# Side-chain swaps in a minibinder for a GIY-YIG nuclease family protein

The surface that the binder covered combined a helix, neighbouring strands and loops, with exposed aromatic and aliphatic side chains bordered by polar ones. It belonged to a GIY-YIG nuclease family protein from Cyanophyceae, and the sequence used may be a single domain.

Target: MSSGIFAVATIGNYRLYVGESHQLKPRWTKMMTLLAQGTFPSQKIQQAWEESSKDRRFTFHTAKEISDDAKLFNYRQFLKDTESDRELAP

Starting binder, 94 residues: SEEEEEEAEREAERLFKELEKVMKELEKILKEPGGDKKEAKEKLERAKDIFNMLMRIPLSSKNQEKKQKFINRLADAHLRLFKLQEKYMKLLAQ

Predicted structure:
Amino acid sequence: MSSGIFAVATIGNYRLYVGESHQLKPRWTKMMTLLAQGTFPSQKIQQAWEESSKDRRFTFHTAKEISDDAKLFNYRQFLKDTESDRELAP
Amino acid sequence: SEEEEEEAEREAERLFKELEKVMKELEKILKEPGGDKKEAKEKLERAKDIFNMLMRIPLSSKNQEKKQKFINRLADAHLRLFKLQEKYMKLLAQ
């Protein structure tokens, strides 16, 4: 069911994995709601969101691009979403 | 501050209308056999630019209902844009 592309949100200096096609609406809505309420689980990301609206951007990426960015916030969710391909990776 | 909120709401509405227009045009191109790949790429990138402008609109309102409506509309647009990206990539693979 993978489309081969994945959505990432950039907030300040932080990049957050969101999801792929069927996951985007509920995950995007939850993420934005938490950020708007001031209750996002990462205080660093919440603060970056509040400090500058100019530092927000979304992008689409291949799995390889995401795999090369192990510092991506929510990276474990990406690994779960691509589980069938991960038994050969760390 | 009320003036800033009203300006942000007007800007958001302008951008949503433009985004909808661009996405409709892109959908048309992507549905046609032999659709213009260069035009499709241009409209897809324009749509992404508009969406990112919407992400950067400040939500200073204390009105929680307005915030939630904006978020829901963004989420809908994000999903639609993702699906258009997918269709474009399938067109390139032909």

The binder's second helix lay along the target's Arg56, Arg57, Phe58 and Phe60. Its third ran from the target's Thr33, past Trp28, to Ile5. No binder here was made or tested, and all structures and binding effects are predictions. Each design was built from and compared with the best so far, called the reference.

## Threonine in place of both Gln64 and Ile71

Consider the Thr64/Thr71 design, which was predicted to bind far worse than the starting reference. The binder's Gln64 had made no steady contact, whereas Ile71 had rested on the target's Thr29 and Met32. No reliable pose emerged. Smaller, more polar threonine may have covered that patch poorly, although the swaps were not separated.

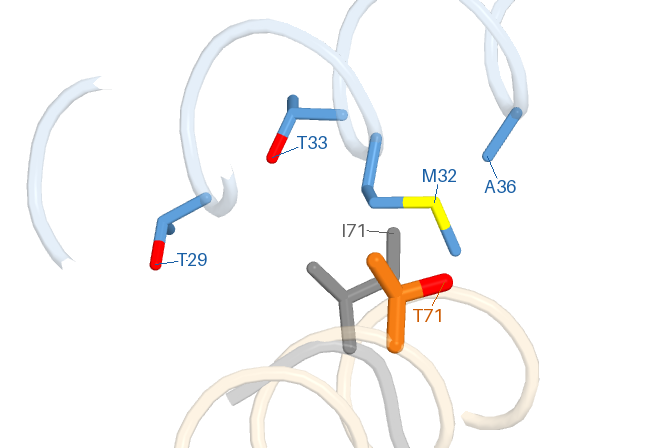
Threonine (orange) in place of Ile71 (gray), with the target's Thr29, Met32, Thr33 and Ala36 (blue). Dashes in these pictures mark polar contacts in a single prediction; a bond that most other predictions lack is treated as absent in the text.

## Glutamate in place of Met55, phenylalanine in place of Lys83

The predicted effect of Glu55 with Phe83 was strongly unfavorable. The binder's Met55 had nestled against the target's Trp28, Arg56 and Phe58, while Lys83 had no lasting partner. The complex could not be modelled confidently, perhaps because burying a carboxylate against aromatic rings costs it its water.

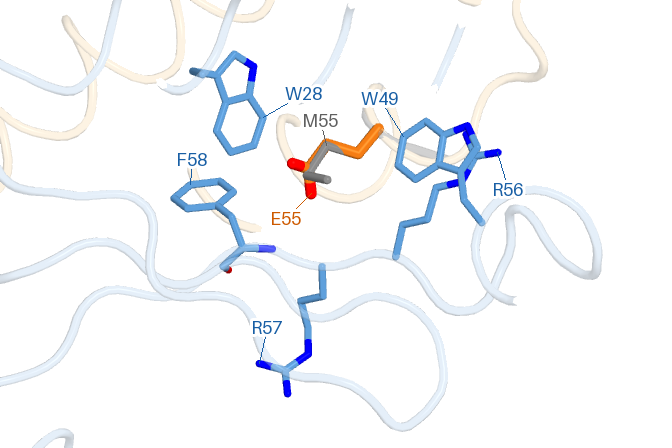
Glutamate in place of Met55, laid onto the earlier pose beside the target's Trp28, Arg56 and Phe58.

## Aspartate in place of Asn52, tryptophan in place of Arg56

The binder with Asp52 and Trp56 was a much weaker predicted hit than the reference. Asp52 gained a salt bridge to the target's Arg57 and kept the hydrogen bond to Phe58's backbone, but stopped packing against that residue. Trp56 lost a backbone hydrogen bond to the target's Ser53. These modest changes did not readily explain so large a drop.

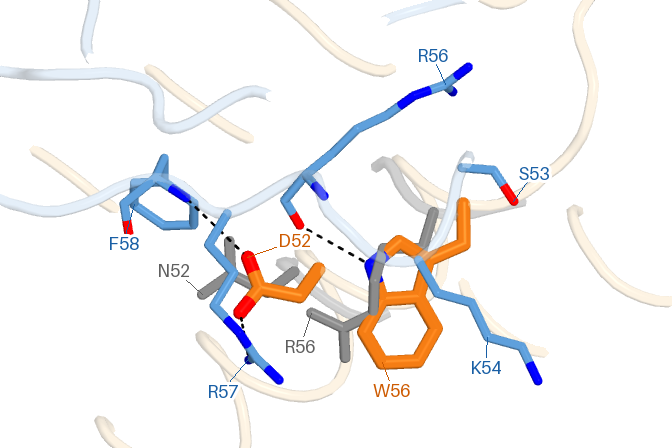
The Asp52 and Trp56 swaps, with the target's Ser53, Lys54, Arg56, Arg57 and Phe58.

## Methionine in place of Asn52, serine in place of Gln64

Met52 with Ser64 appeared to impair predicted binding severely, and the binder's placement was uncertain. Its Asn52 had hydrogen-bonded to the backbone of the target's Phe58, which methionine's side chain cannot do. With Gln64 making no steady contact, position 52 was the likelier cause.

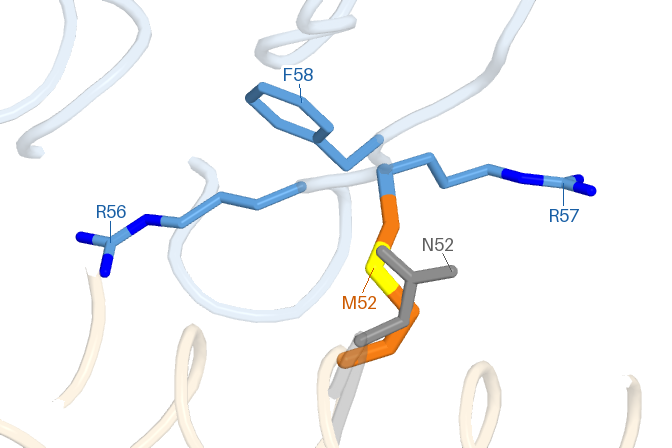
Methionine in place of Asn52, with the target's Arg56, Arg57 and Phe58.

## Serine in place of Ala75, histidine in place of Leu79

The computed verdict on Ser75 with His79 was an improved binder. Ser75 stayed against the target's Trp28, as alanine had, and added a hydrogen bond to Thr29. His79 settled against the target's Lys25, which leucine had only grazed. Both plausibly suited this partly polar stretch of helix, although the binder's Ile71 slipped off Thr29. This design became the reference, carrying both swaps forward.

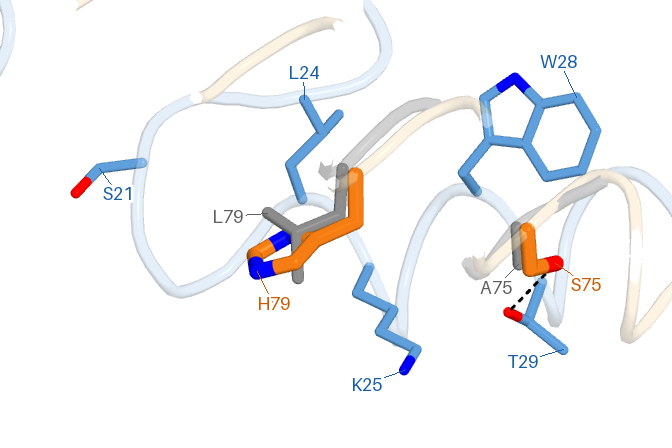
The Ser75 and His79 swaps, with the target's Lys25, Trp28 and Thr29.

## Tyrosine in place of Leu81, glycine in place of Phe82

Consider next Tyr81 with Gly82, which greatly worsened predicted binding. Tyr81 retained leucine's contact with the target's Phe60. The binder's Phe82, however, had spanned the target's Ile5, Ser21, Leu24 and Phe60, and glycine hardly reached this patch. Emptying a largely hydrophobic site probably hurt, and glycine also tends to destabilize helices.

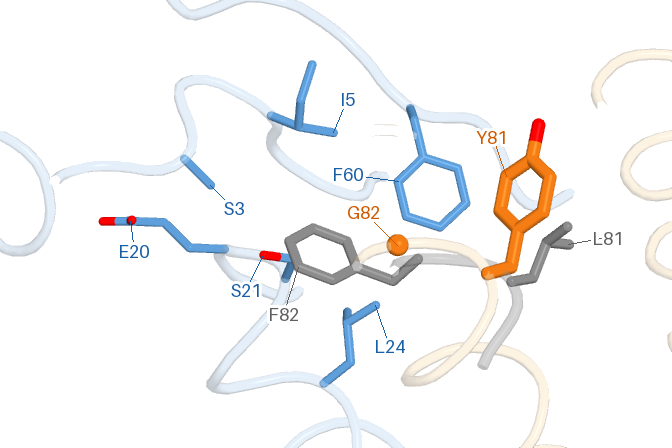
The Tyr81 and Gly82 swaps, with the target's Ile5, Ser21, Leu24 and Phe60.

## Tyrosine in place of Phe51, histidine in place of Arg56

The modelled effect of Tyr51 with His56 was very unfavorable. Tyr51 stayed on the target's Phe58 but traded packing against Trp28 for a hydrogen bond. His56 gave up packing on the target's Ser53, bonded to Lys54's backbone and removed a positive charge near Arg57. Several changes looked helpful, so the contacts left the result unexplained.

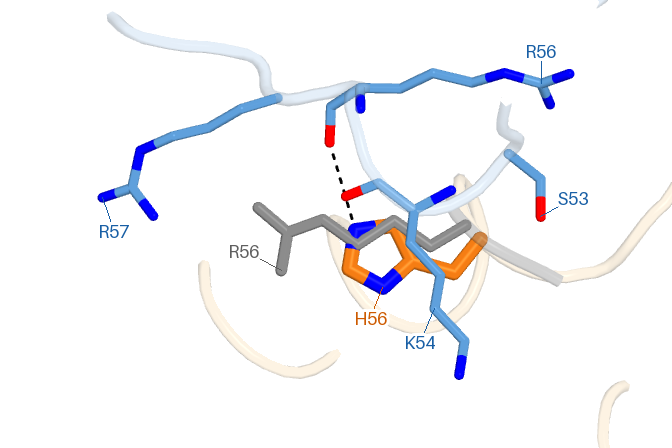
Histidine in place of the binder's Arg56, with the target's Ser53, Lys54, Arg56 and Arg57.

## Tryptophan in place of Asn52, glutamate in place of Phe82

The binder with Trp52 and Glu82 was predicted to be a far weaker hit, and no dependable pose was found. Tryptophan replaced the small amide bonded to the target's Phe58 backbone, while glutamate brought charge to the position facing its Ile5, Leu24 and Phe60. Either mismatch might have sufficed.

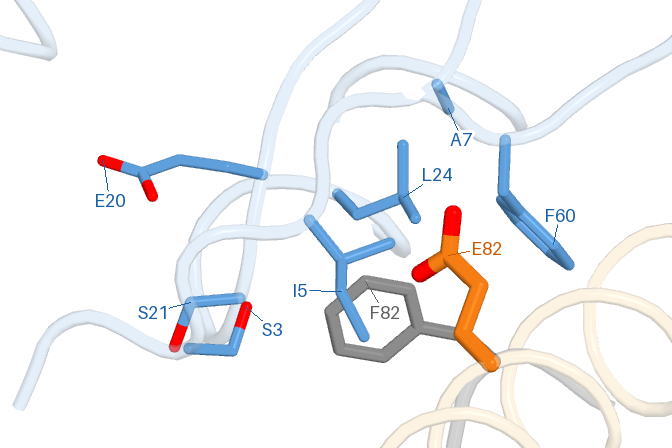
Glutamate in place of Phe82, laid onto the earlier pose beside the target's Ile5, Leu24 and Phe60.

## Tyrosine in place of both Asn52 and Phe82

Tyr52 with Tyr82 appeared to weaken computed binding sharply, leaving the pose unresolved. Tyr82 added only a hydroxyl, which might have fitted poorly near the target's Leu24 and Phe60. But the binder's Asn52, partner to the target's Phe58 backbone, was also gone, so tyrosine's suitability at 82 remained open.

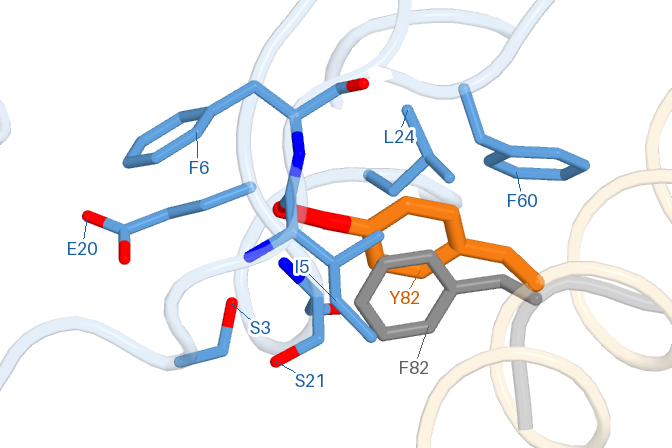
Tyrosine in place of Phe82, with the target's Ile5, Ser21, Leu24 and Phe60.

## Arginine in place of Phe51, phenylalanine in place of Met89

For Arg51 with Phe89, the predicted verdict was a badly impaired binder. Arg51 left the target's Trp28, stayed against Phe58 and bonded to its backbone. Phe89 touched the target's Ile5 as methionine had, while the binder's Gln85 lost that contact. A long, charged side chain beside aromatic rings may have been costly, but the contacts did not single out either swap.

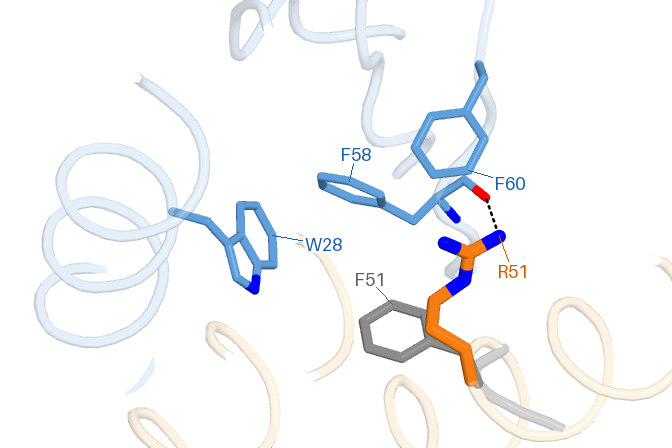
Arginine in place of Phe51, with the target's Trp28, Phe58 and Phe60.

## Histidine in place of Leu81, leucine in place of Phe82

Consider His81 with Leu82, a pair expected to bind much worse than the reference. Both original residues had leaned on the target's Phe60, and the new design had no trustworthy pose. Greater polarity at 81 and a smaller hydrophobic side chain at 82 may together have covered this patch too poorly.

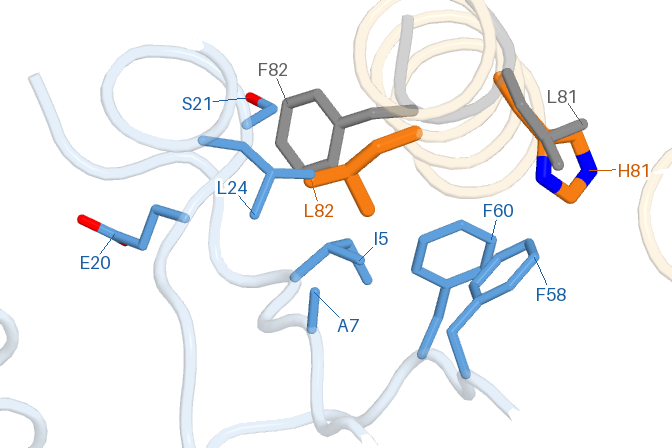
The His81 and Leu82 swaps, with the target's Ile5, Leu24, Phe58 and Phe60.

## Threonine in place of Phe51, arginine in place of Lys67

The predicted effect of Thr51 with Arg67 was favorable. Thr51 made no steady contact, abandoning phenylalanine's hold on the target's Trp28 and Phe58, while Arg67 lay against Ala36, which lysine had merely brushed. The binder's Met55 gained contact with the target's Arg57 but lost Met32, and its Ile71 returned to Thr29.

A smaller residue at 51 may have let the helices settle better, or arginine's reach may have helped. Either way, a well-packed aromatic ring had proved dispensable in the model. This design became the reference, retaining Ser75 and His79.

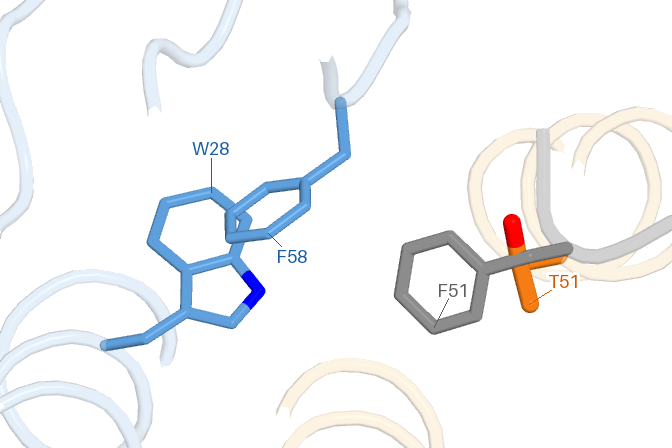
Threonine in place of Phe51, with the target's Trp28 and Phe58.

## Valine in place of both His78 and Leu81

The binder with Val78 and Val81 was a far weaker predicted hit. Val78 still touched the target's Trp28 and Phe58, and Val81 still touched Phe60, but histidine's hydrogen bond to Trp28 disappeared. The binder's Met55 also left the target's Phe58. The lost bond, reduced bulk and valine's poor helix-forming tendency could all have contributed.

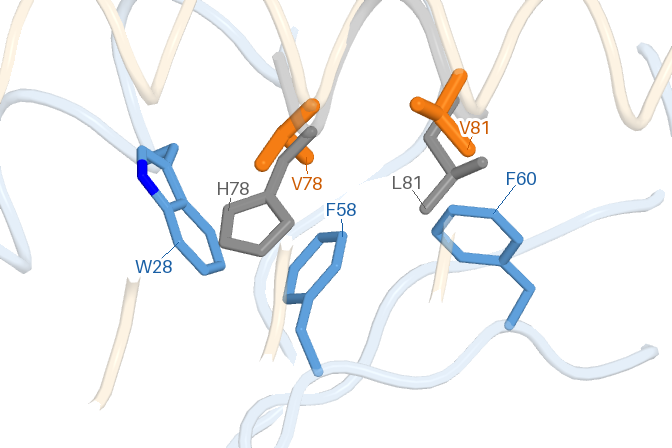
The Val78 and Val81 swaps, with the target's Trp28, Phe58 and Phe60.

## Histidine in place of Leu74, valine in place of Phe82

His74 with Val82 appeared to impair modelled binding heavily. The binder's Leu74 had rested on the target's Met32, which histidine scarcely met. Val82 kept the target's Ser21, Leu24 and Phe60 but fell short of Ile5, Phe6 and Glu20, again suggesting that this site needed a broad side chain.

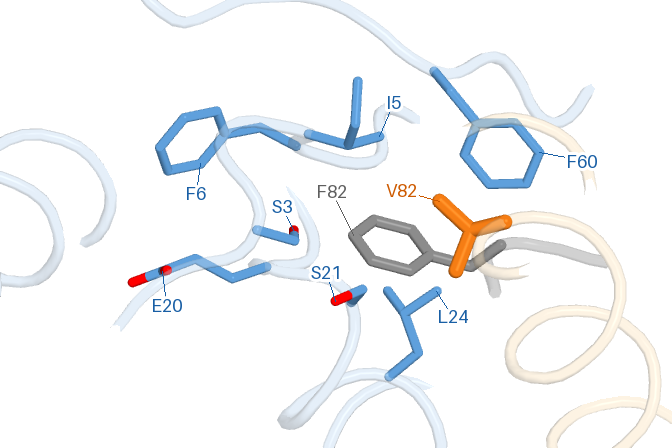
Valine in place of Phe82, with the target's Ile5, Phe6, Glu20, Ser21, Leu24 and Phe60.

## Histidine in place of Met55, glycine in place of Phe82

The computed verdict on His55 with Gly82 was a greatly impaired binder. His55 held the target's Trp28 and Arg56 but lost Arg57 and Phe58, perhaps lacking methionine's flexibility. Gly82 again left the patch around the target's Leu24 nearly bare, so histidine's share of the loss was unclear.

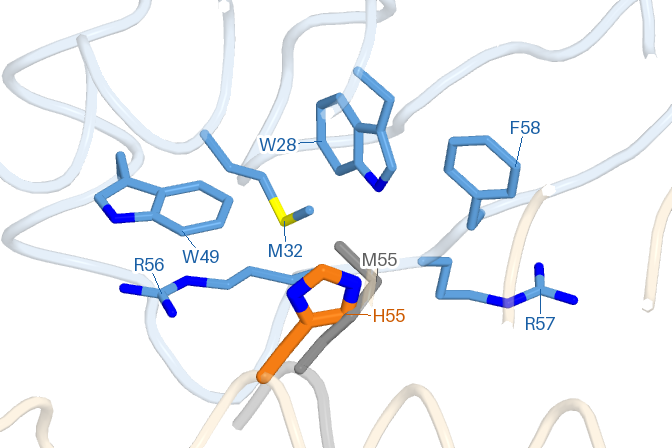
Histidine in place of Met55, with the target's Trp28, Arg56, Arg57 and Phe58.

## Alanine in place of Gln68, tyrosine in place of His78

Consider Ala68 with Tyr78, which was predicted to worsen binding. Ala68 lost glutamine's hydrogen bond to the target's Thr33. Tyr78 preserved packing on the target's Trp28 and Phe58, but not histidine's hydrogen bond to Trp28. An aromatic ring apparently supplied the bulk without replacing the polar contact, though either missing bond could have mattered.

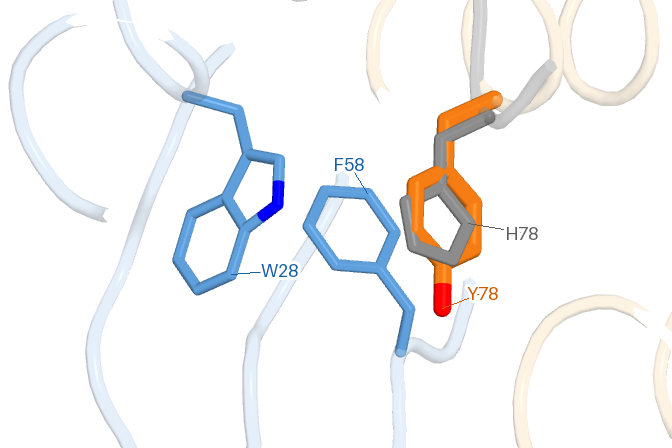
Tyrosine in place of His78, with the target's Trp28 and Phe58.

## Isoleucine in place of Arg67, valine in place of Ile71

The predicted effect of Ile67 with Val71 was unfavorable, and the binder adopted a different pose. Val71 moved from the target's Thr29 and Met32 to Ile5, Ser21 and Phe60, while Ile67 left Ala36 and skimmed Phe60. The longer originals may have helped hold the third helix in register.

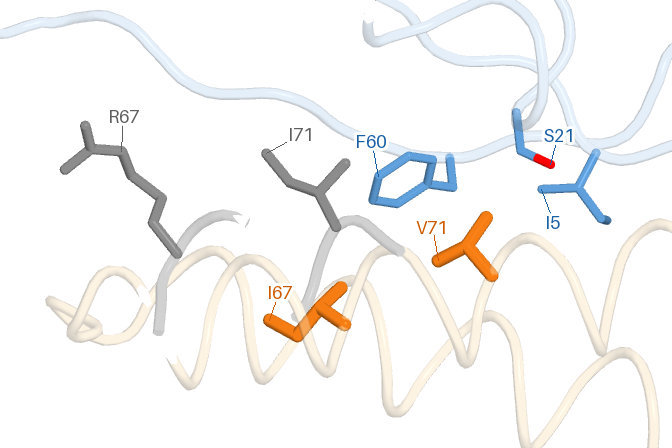
The Ile67 and Val71 swaps, with the old binder laid onto the new pose beside the target's Ile5, Ser21 and Phe60.

## Methionine in place of Ser75, tyrosine in place of His78

The binder with Met75 and Tyr78 was a much weaker predicted hit, without a credible pose. The swaps removed the side chains that had hydrogen-bonded to the target's Thr29 and Trp28. Tyr78 had kept a pose when paired with Ala68, so methionine may have crowded a space suited to alanine or serine.

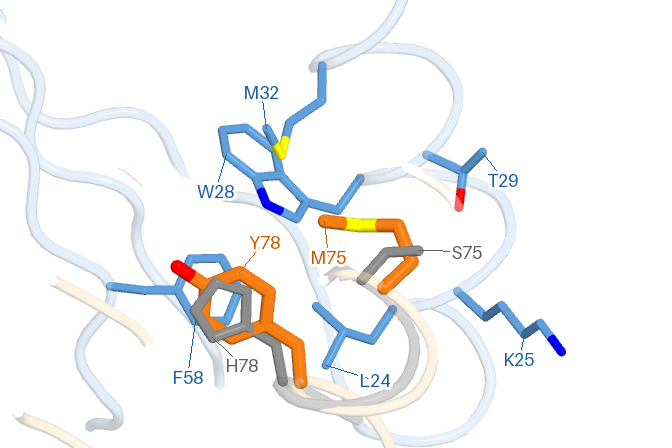
The Met75 and Tyr78 swaps, with the target's Lys25, Trp28, Thr29 and Phe58.

## The final design and what the predictions favored

The best design carried threonine in place of Phe51, arginine in place of Lys67, serine in place of Ala75 and histidine in place of Leu79. It was predicted to bind far better than the start, with a confidently modelled interface.

Final binder: SEEEEEEAEREAERLFKELEKVMKELEKILKEPGGDKKEAKEKLERAKDITNMLMRIPLSSKNQEKRQKFINRLSDAHHRLFKLQEKYMKLLAQ

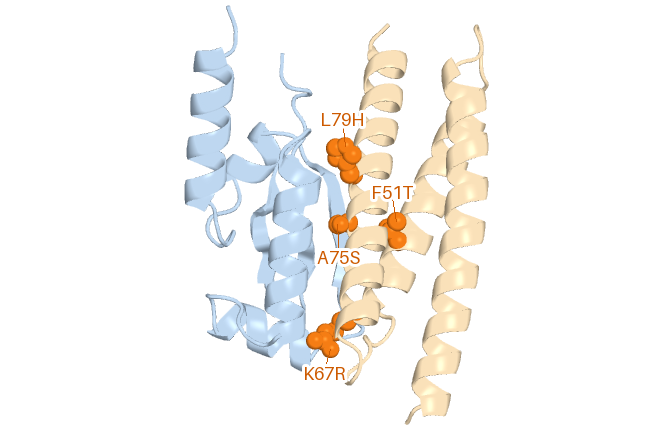
The whole final complex, with the target pale blue, the binder pale orange and side chains that differ from the start as orange spheres.

Because swaps came in pairs, each positional preference was an inference. The predictions favored hydrophobic coverage from the binder's broad Phe82 and neighbouring Leu81 around the target's Ile5, Leu24 and Phe60, from flexible Met55 against Trp28 and Phe58, and from Ile71 and Leu74 against Met32.

They also favored well-placed polar groups: the binder's Asn52 at the target's Phe58 backbone, His78 at Trp28, small Ser75 at Thr29 and Gln68 at Thr33. The binder's His79 and Arg67 reached the target's Lys25 and Ala36, while position 51 could be small and make no steady contact.

The predictions argued against shrinking Phe82, putting charge at 55 or 82, adding bulk at 52 or 75, and giving up His78's hydrogen bond.